The target is a MoaD family protein from Halobacteroidaceae.

Target sequence: MKVKLLATLRDITDCKEVCLEASNINQVIDELIAEYGSAMENKLLDDKEVRESLTILVNGRNILYLDGLETELKTKDVVTIFPRVAGG

Starting binder sequence: DVSFRGMSKKEVLSFVKREEKNIMKLVDKGKFIRALRILNRYMDAVQLWAPEDGVKDIQEITTFLAELYDEVASLQ

Predicted starting complex, target first:
Amino acid sequence: MKVKLLATLRDITDCKEVCLEASNINQVIDELIAEYGSAMENKLLDDKEVRESLTILVNGRNILYLDGLETELKTKDVVTIFPRVAGG
Amino acid sequence: DVSFRGMSKKEVLSFVKREEKNIMKLVDKGKFIRALRILNRYMDAVQLWAPEDGVKDIQEITTFLAELYDEVASLQ
């Protein structure tokens, strides 16, 4: 599937989107860290857990309204990830 | 404080497109964090509104918001 990485995440990948194979959001996170290393890990994880400050969408729907990190993915799904500004 | 309750998908899309100029005015004044927080609030409102009003396929709206967010973040 297509994974769009925006804002400061795009600085790590040098592109807005990458293609990868994953069955759920947890696997997307794992594959991104495997590909881009500790710089990506530092942006996505806090103390080995996925940061609550990330916005993660599947086909425009925030995973908070789906199954969270266990949200299942299909080949044609589009995942979008970017860090949320704190506050509000 | 934004709510899209009762609005159609077309009306919400039109709203977020009109708000782009207000967002960019904040950017022009150097108020990037304010602009990003407003965009977060719009995204939150879209996420609440769509299932409550039975609106399907919000990807055009969320893509517009996400791309504007990315643009603002890249300019700061």

All structures and binding changes here are computational predictions, not measurements.

The first design makes two swaps in the binder's second helix, Asp44→Gln and Gln47→Ser. Asp44 forms a salt bridge with target Arg84, while Gln47 hydrogen-bonds to the backbone of target Gly60 and Asn62 and lies against Arg61, Asn62 and Tyr65. Following these swaps, the predicted complex is far less stable. Gln44 only grazes the target, Ser47 keeps just a hydrogen bond to target Asn62, and the binder shifts its pose. The lost charge and the shorter reach could both contribute.

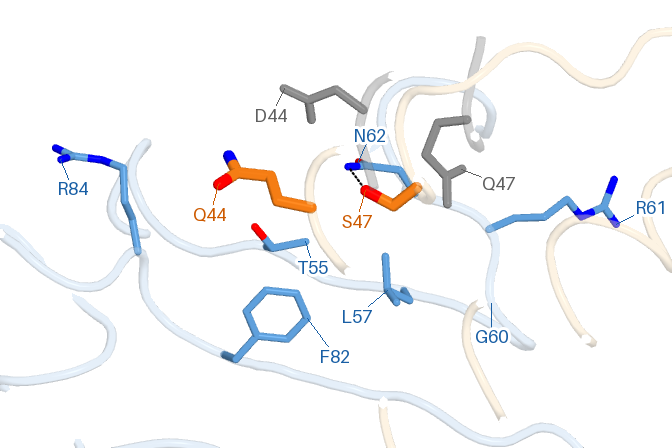
Binder swaps Gln47→Ser and Asp44→Gln near target Gly60, Asn62 and Arg84, with old side chains gray, new ones orange and target residues blue. Here and below, any dashes link polar atoms that lie close in one sampled model; the description keeps to bonds found in a majority of the models.

Again from the starting sequence, Gln47→Glu is paired with Leu48→Gln. Gln47 holds the target's Gly60–Asn62 loop, and binder Leu48 rests on target Tyr65. Scoring the pair suggests much poorer binding. Glu47 hydrogen-bonds to target Asn62 and gains a salt bridge to Arg84, but the bonds to the loop backbone are gone, and Gln48 hardly reaches target Tyr65. A carboxylate cannot donate a hydrogen bond as an amide does, which may matter here, though so may the loss of the leucine.

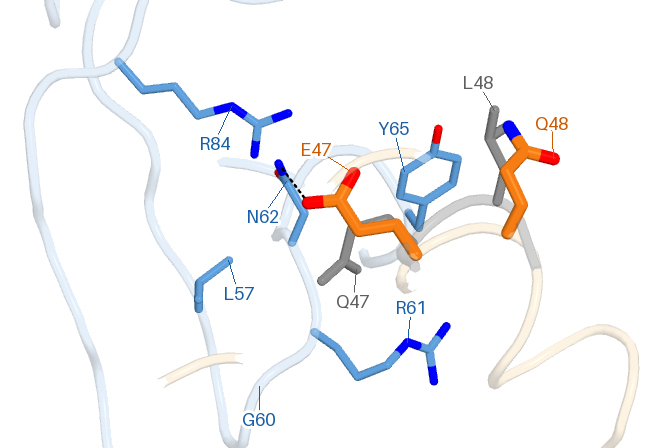
Binder swaps Gln47→Glu and Leu48→Gln with target Gly60, Asn62, Tyr65 and Arg84.

Arg41→Thr changes a second-helix residue that has no steady contact with the target. Predicted affinity stays about level with the parent sequence, and the swap is not kept. Threonine makes no lasting contact either, so this position seems to contribute little.

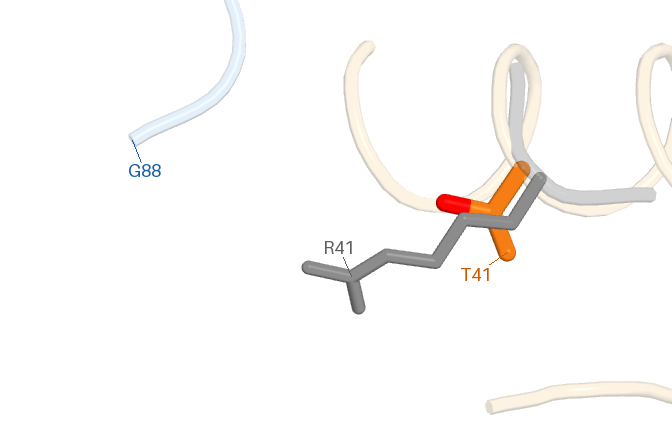
Binder swap Arg41→Thr with target Gly88.

In the third helix, the next design combines Asp70→Ser and Ala73→Asp. Asp70 touches target Leu6, hydrogen-bonds to the Ala7 backbone and forms salt bridges with Arg10 and Lys16; binder Ala73 sits against target Ala7. With these swaps, the modelled complex is less stable. Ser70 keeps the backbone bond without the salt bridges, and Asp73 still meets target Ala7. Moving the acid a turn along the helix apparently fails to replace it, even though binder Glu67 picks up target Arg10.

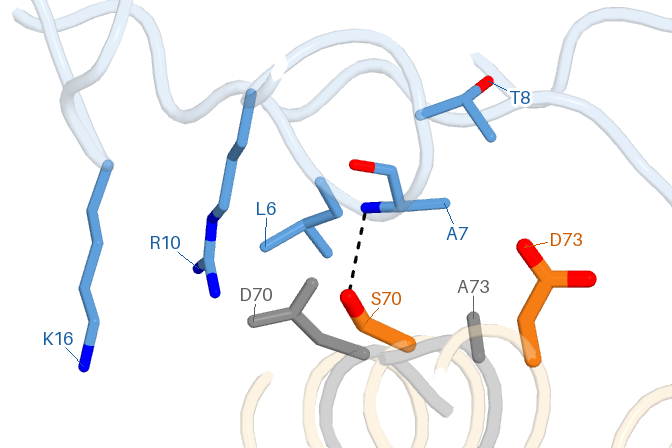
Binder swaps Asp70→Ser and Ala73→Asp beside target Leu6, Ala7, Arg10 and Lys16.

Leu36→Ile in the second helix comes with Tyr69→Val in the third. Both original residues lean on target Val85, and Tyr69 also contacts target Phe82 and hydrogen-bonds to the backbone of Pro83 and Val85. The calculation suggests poorer binding. Ile36 still reaches target Val85, whereas Val69 has no stable contact. The tyrosine is the likelier loss, since valine has neither its long aromatic ring system nor its hydroxyl, but the swaps are not tested apart.

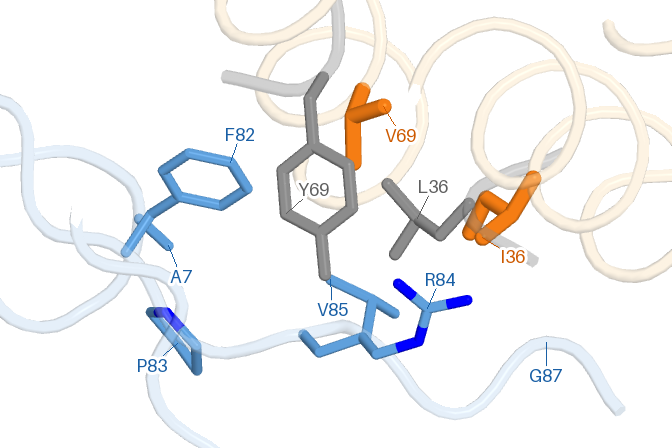
Binder swaps Tyr69→Val and Leu36→Ile with target Phe82, Pro83 and Val85.

Gln59→His and Ala66→Gly both fall in the third helix, where Gln59 lies against target Asn59 and Ala66 just brushes target Leu6 and Phe82. Predicted affinity is diminished versus the parent sequence. His59 only skims target Asn59 and Gly60, and Gly66 retains a faint touch on target Leu6. Looser packing could be responsible, as could glycine's tendency to destabilize a helix.

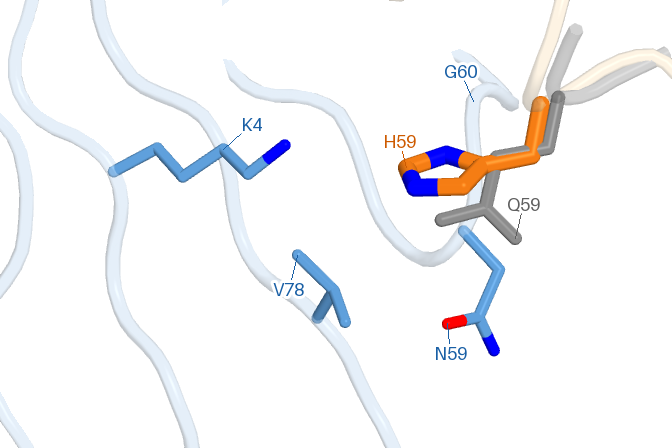
Binder swap Gln59→His near target Asn59 and Gly60.

The next design carries Asn40→Asp and Asp70→Glu. Asn40, in the second helix, rests against target Arg84, while Asp70 engages the target's Leu6, Ala7, Arg10 and Lys16. Following the two swaps, the computed complex is less stable. Asp40 gains a salt bridge to target Arg84, but Glu70 lies against target Leu6 and Phe82 without the aspartate's backbone bond or salt bridges. The losses at binder position 70 plausibly outweigh the new ion pair.

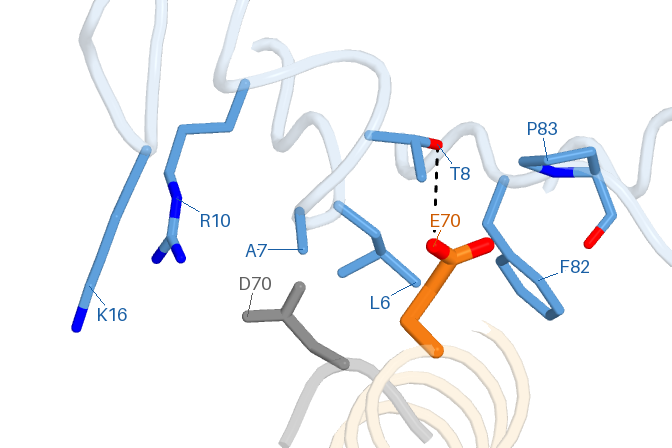
Binder swap Asp70→Glu among target Leu6, Ala7, Arg10, Lys16 and Phe82.

Gln59→Arg and Thr63→Asn sit a turn apart in the third helix. Gln59 contacts target Asn59, and Thr63 has no regular partner. Scoring these swaps suggests better binding, and this design becomes the parent sequence. Arg59 still lies against target Asn59, and Asn63 lightly touches target Lys4. Such small contact changes do not explain the gain, and neither swap can be credited alone.

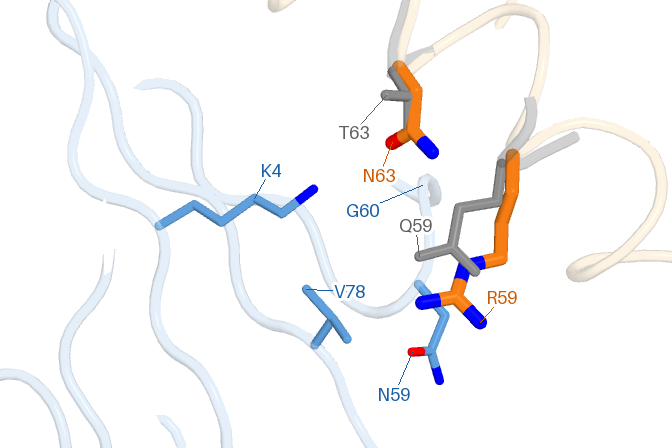
Binder swaps Gln59→Arg and Thr63→Asn with target Lys4, Asn59 and Gly60.

On this new parent, Thr62→Asn alters a third-helix residue that nestles against target Gly60. Predicted affinity falls sharply. Asn62 of the binder keeps that contact and even adds a hydrogen bond to the glycine's backbone, while binder Ile58 loses target Arg61 and binder Asn40 loses target Gly88. The compact, branched threonine may fit this loop better, although the contacts hardly account for so large a drop.

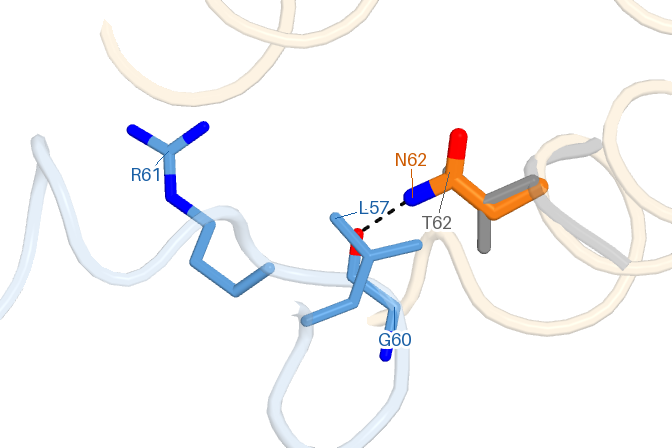
Binder swap Thr62→Asn beside target Leu57, Gly60 and Arg61.

Glu52→Leu, at a second-helix position without steady target contact, is combined with Arg59→Glu, at the residue touching target Asn59. The resulting complex is predicted to be about equally stable, so the parent stays. Leu52 finds no partner, and Glu59 lies on target Asn59 as arginine did. Tolerance of this reversal argues that a positive charge is not essential at binder position 59.

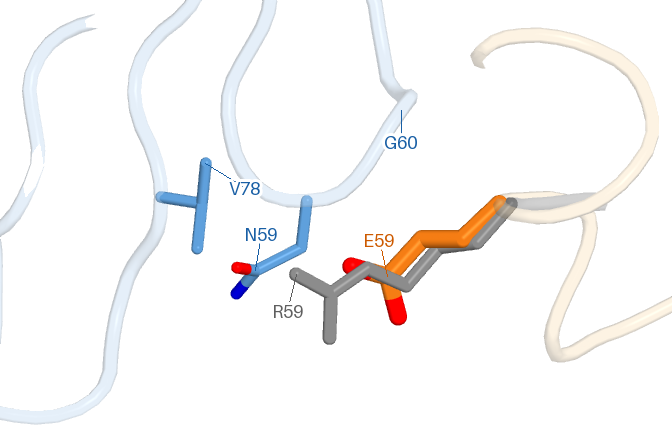
Binder swap Arg59→Glu near target Asn59, Gly60 and Val78.

Next come Gln47→Leu and Arg59→Lys. In this parent, Gln47 hydrogen-bonds to target Arg61 as well as the Gly60 and Asn62 backbone, and Arg59 meets target Asn59. The calculation points to far poorer binding. No reliable pose emerges, so there are no new contacts to read. Lysine is a conservative replacement, whereas leucine's side chain cannot hydrogen-bond at all, which makes the loss of Gln47 the stronger suspect.

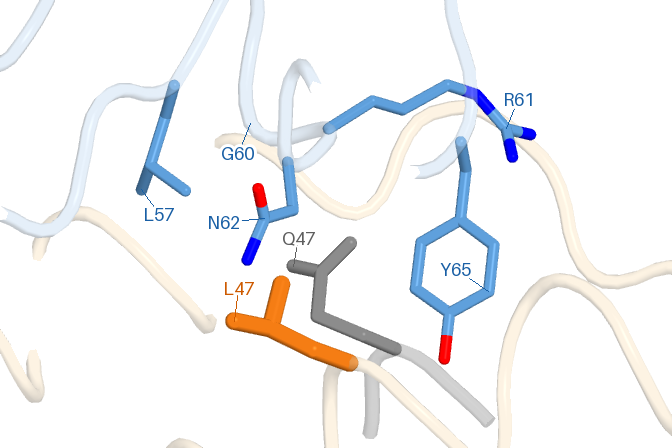
Binder swap Gln47→Leu with target Gly60, Arg61, Asn62 and Tyr65.

Asp44→Glu and Gln47→Val change the binder's partners for target Arg84 and the Gly60–Asn62 loop, respectively. Expected affinity is greatly diminished versus the parent sequence. Again the binder cannot be placed with confidence. Glutamate preserves the charge, while valine is short, nonpolar and less suited to a helix. Every replacement of Gln47 has come with a large predicted loss, suggesting that its amide and length both matter, though each had a companion swap.

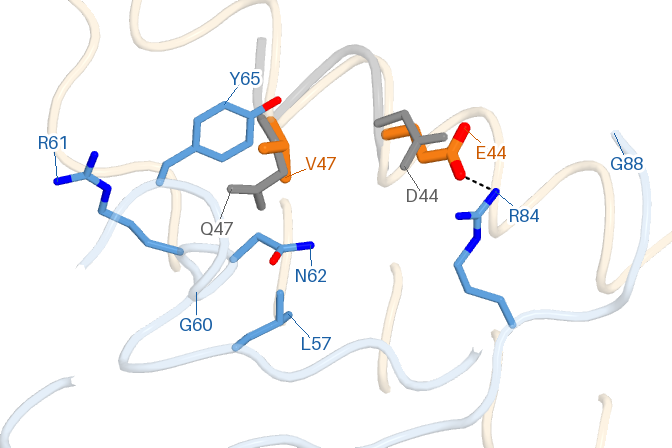
Binder swaps Gln47→Val and Asp44→Glu with target Gly60, Asn62, Tyr65 and Arg84.

Ser14→Lys lies in the first helix, where the serine makes no sustained contact with the target. Following this swap, the modelled complex is about as stable as before, and the parent is unchanged. Lys14 also stays clear of the target, presumably too far away for its charge to count.

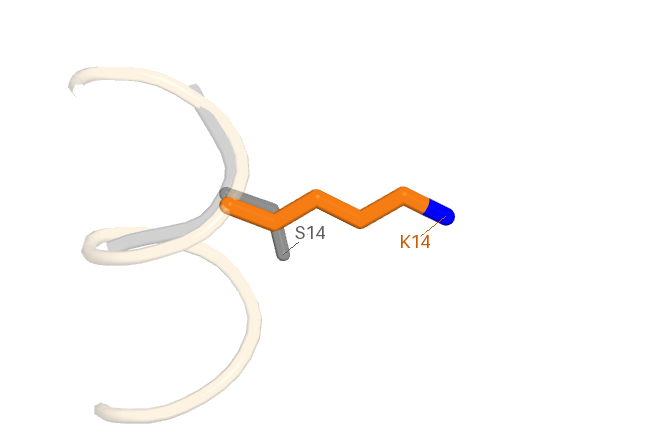
Binder swap Ser14→Lys, with no target residue close enough to be drawn.

Asn40→Asp now appears with Ile58→Leu. Asn40 touches target Arg84 and Gly88, and Ile58, in the loop before the binder's third helix, covers target Gly60 and Arg61. Scoring suggests essentially unchanged binding, and neither swap is carried forward. Asp40 stays against target Arg84 and hydrogen-bonds to the Val85 backbone, while Leu58 keeps only target Gly60. Either both positions accept similar side chains, or a gain and a loss cancel.

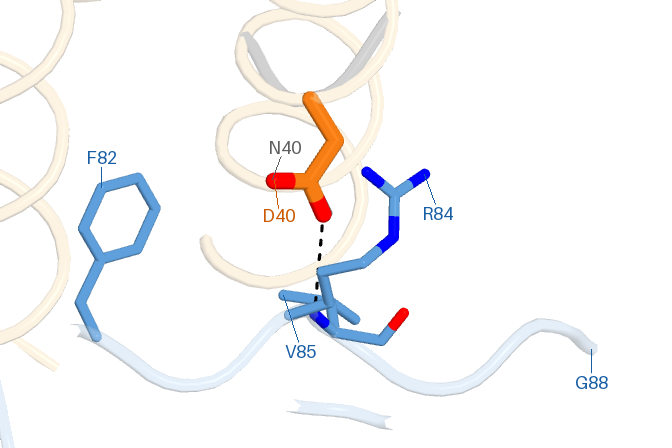
Binder swap Asn40→Asp near target Arg84, Val85 and Gly88.

Asp70→Glu is then made alone. Here the aspartate contacts target Leu6, bonds to the Ala7 backbone and pairs with Arg10. Computed affinity is lower than the parent's. Glu70 preserves all of these interactions, and the only contact lost is between binder Asn40 and target Gly88, which also disappears in neutral designs. The contacts thus offer little explanation; perhaps the extra methylene makes the same bonds harder to form without strain.

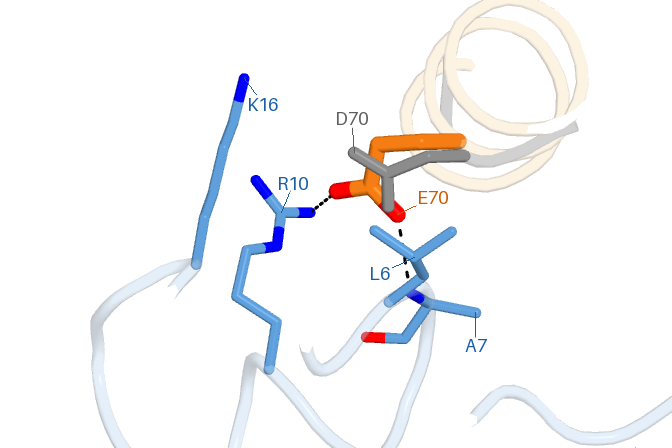
Binder swap Asp70→Glu with target Leu6, Ala7, Arg10 and Lys16.

Pro51→Val changes a residue near the end of the second helix that only grazes target Arg61. After this swap, the predicted complex is more stable, and the design becomes the parent sequence. Val51 settles against target Tyr65, and binder Met43 gains contact with target Leu57. Valine probably offers the aromatic ring a better nonpolar surface, and removing proline may also let the helix end adjust.

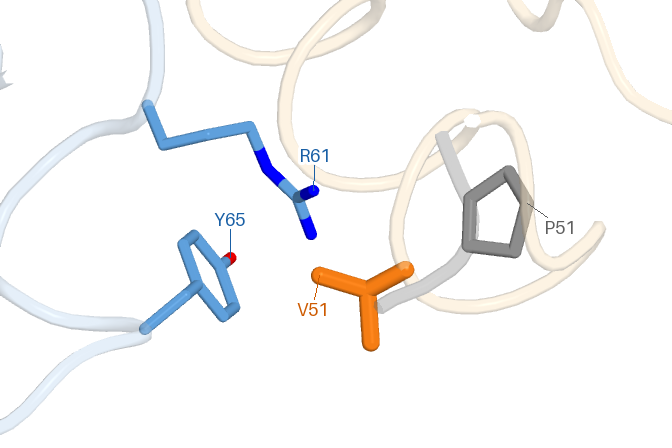
Binder swap Pro51→Val beside target Arg61 and Tyr65.

Glu67→Trp replaces a third-helix residue that forms a salt bridge with target Lys16. The calculation suggests about the same binding, so the glutamate stays. Trp67 makes no persistent contact, and binder Asp70 also loses its bridge to target Lys16. Pairing with this lysine appears to be worth little, as is common for solvent-exposed ion pairs.

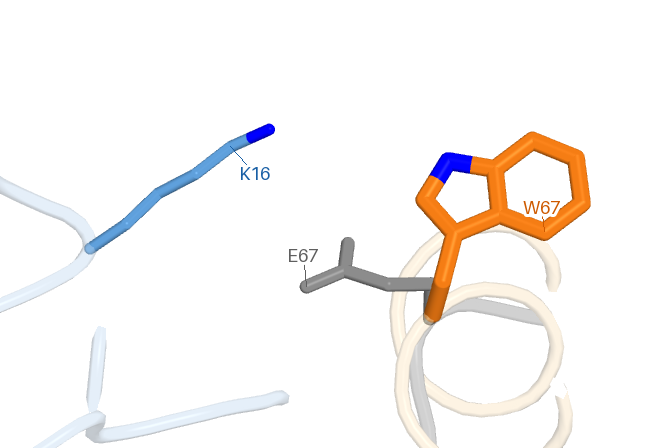
Binder swap Glu67→Trp with target Lys16.

Ala73→Leu enlarges a third-helix side chain that rests on target Ala7. Predicted affinity is diminished relative to the parent sequence. Leu73 still touches that alanine, but binder Arg37, Met43 and Asp70 lose their contacts with target Val85, Leu57 and Lys16, respectively. Such scattered losses suggest that the added bulk nudges the binder out of place, which would also fit the earlier design containing Asp73.

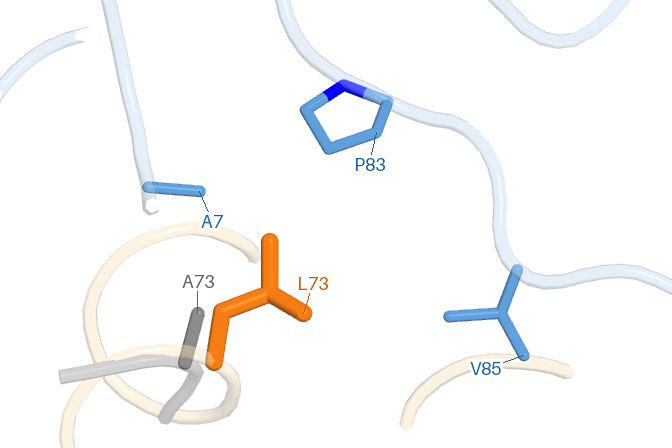
Binder swap Ala73→Leu near target Ala7, Pro83 and Val85.

The best design overall carries Pro51→Val, Gln59→Arg and Thr63→Asn. It is predicted to bind far better than the starting sequence, and its interface is modelled with confidence.

Final binder sequence: DVSFRGMSKKEVLSFVKREEKNIMKLVDKGKFIRALRILNRYMDAVQLWAVEDGVKDIREITNFLAELYDEVASLQ

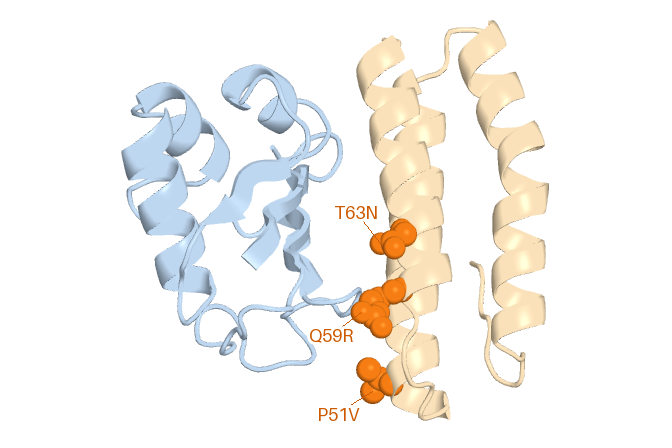
The whole final complex, with the target pale blue, the binder pale orange and the side chains that differ from the start as orange spheres.

The predictions favor a binder whose second and third helices meet the target's loop backbones with polar side chains of closely matched length. The clearest preference is for binder Gln47, bonding to the backbone of target Gly60 and Asn62, with a compact Thr62 against the same loop. Binder position 70 favors the short acid aspartate at target Ala7 and Arg10, with a small Ala73 nearby. Binder Tyr69 along target Phe82, Pro83 and Val85, and binder Asp44 opposite target Arg84, also look worth keeping, though that evidence comes from paired swaps.

Around these anchors, the predictions favor nonpolar Val51 on target Tyr65, and the best design retains binder Ile33 and Leu36 on target Val85. Binder Arg59 and Asn63 are favored together for reasons that remain unclear, while positions 14, 41, 52 and 67 tolerate the swaps tried. The predictions argue against replacing Gln47, shrinking Tyr69, lengthening or neutralizing Asp70, and enlarging Ala73. They also warn against trading fit for an extra hydrogen bond, as binder Thr62→Asn appears to do.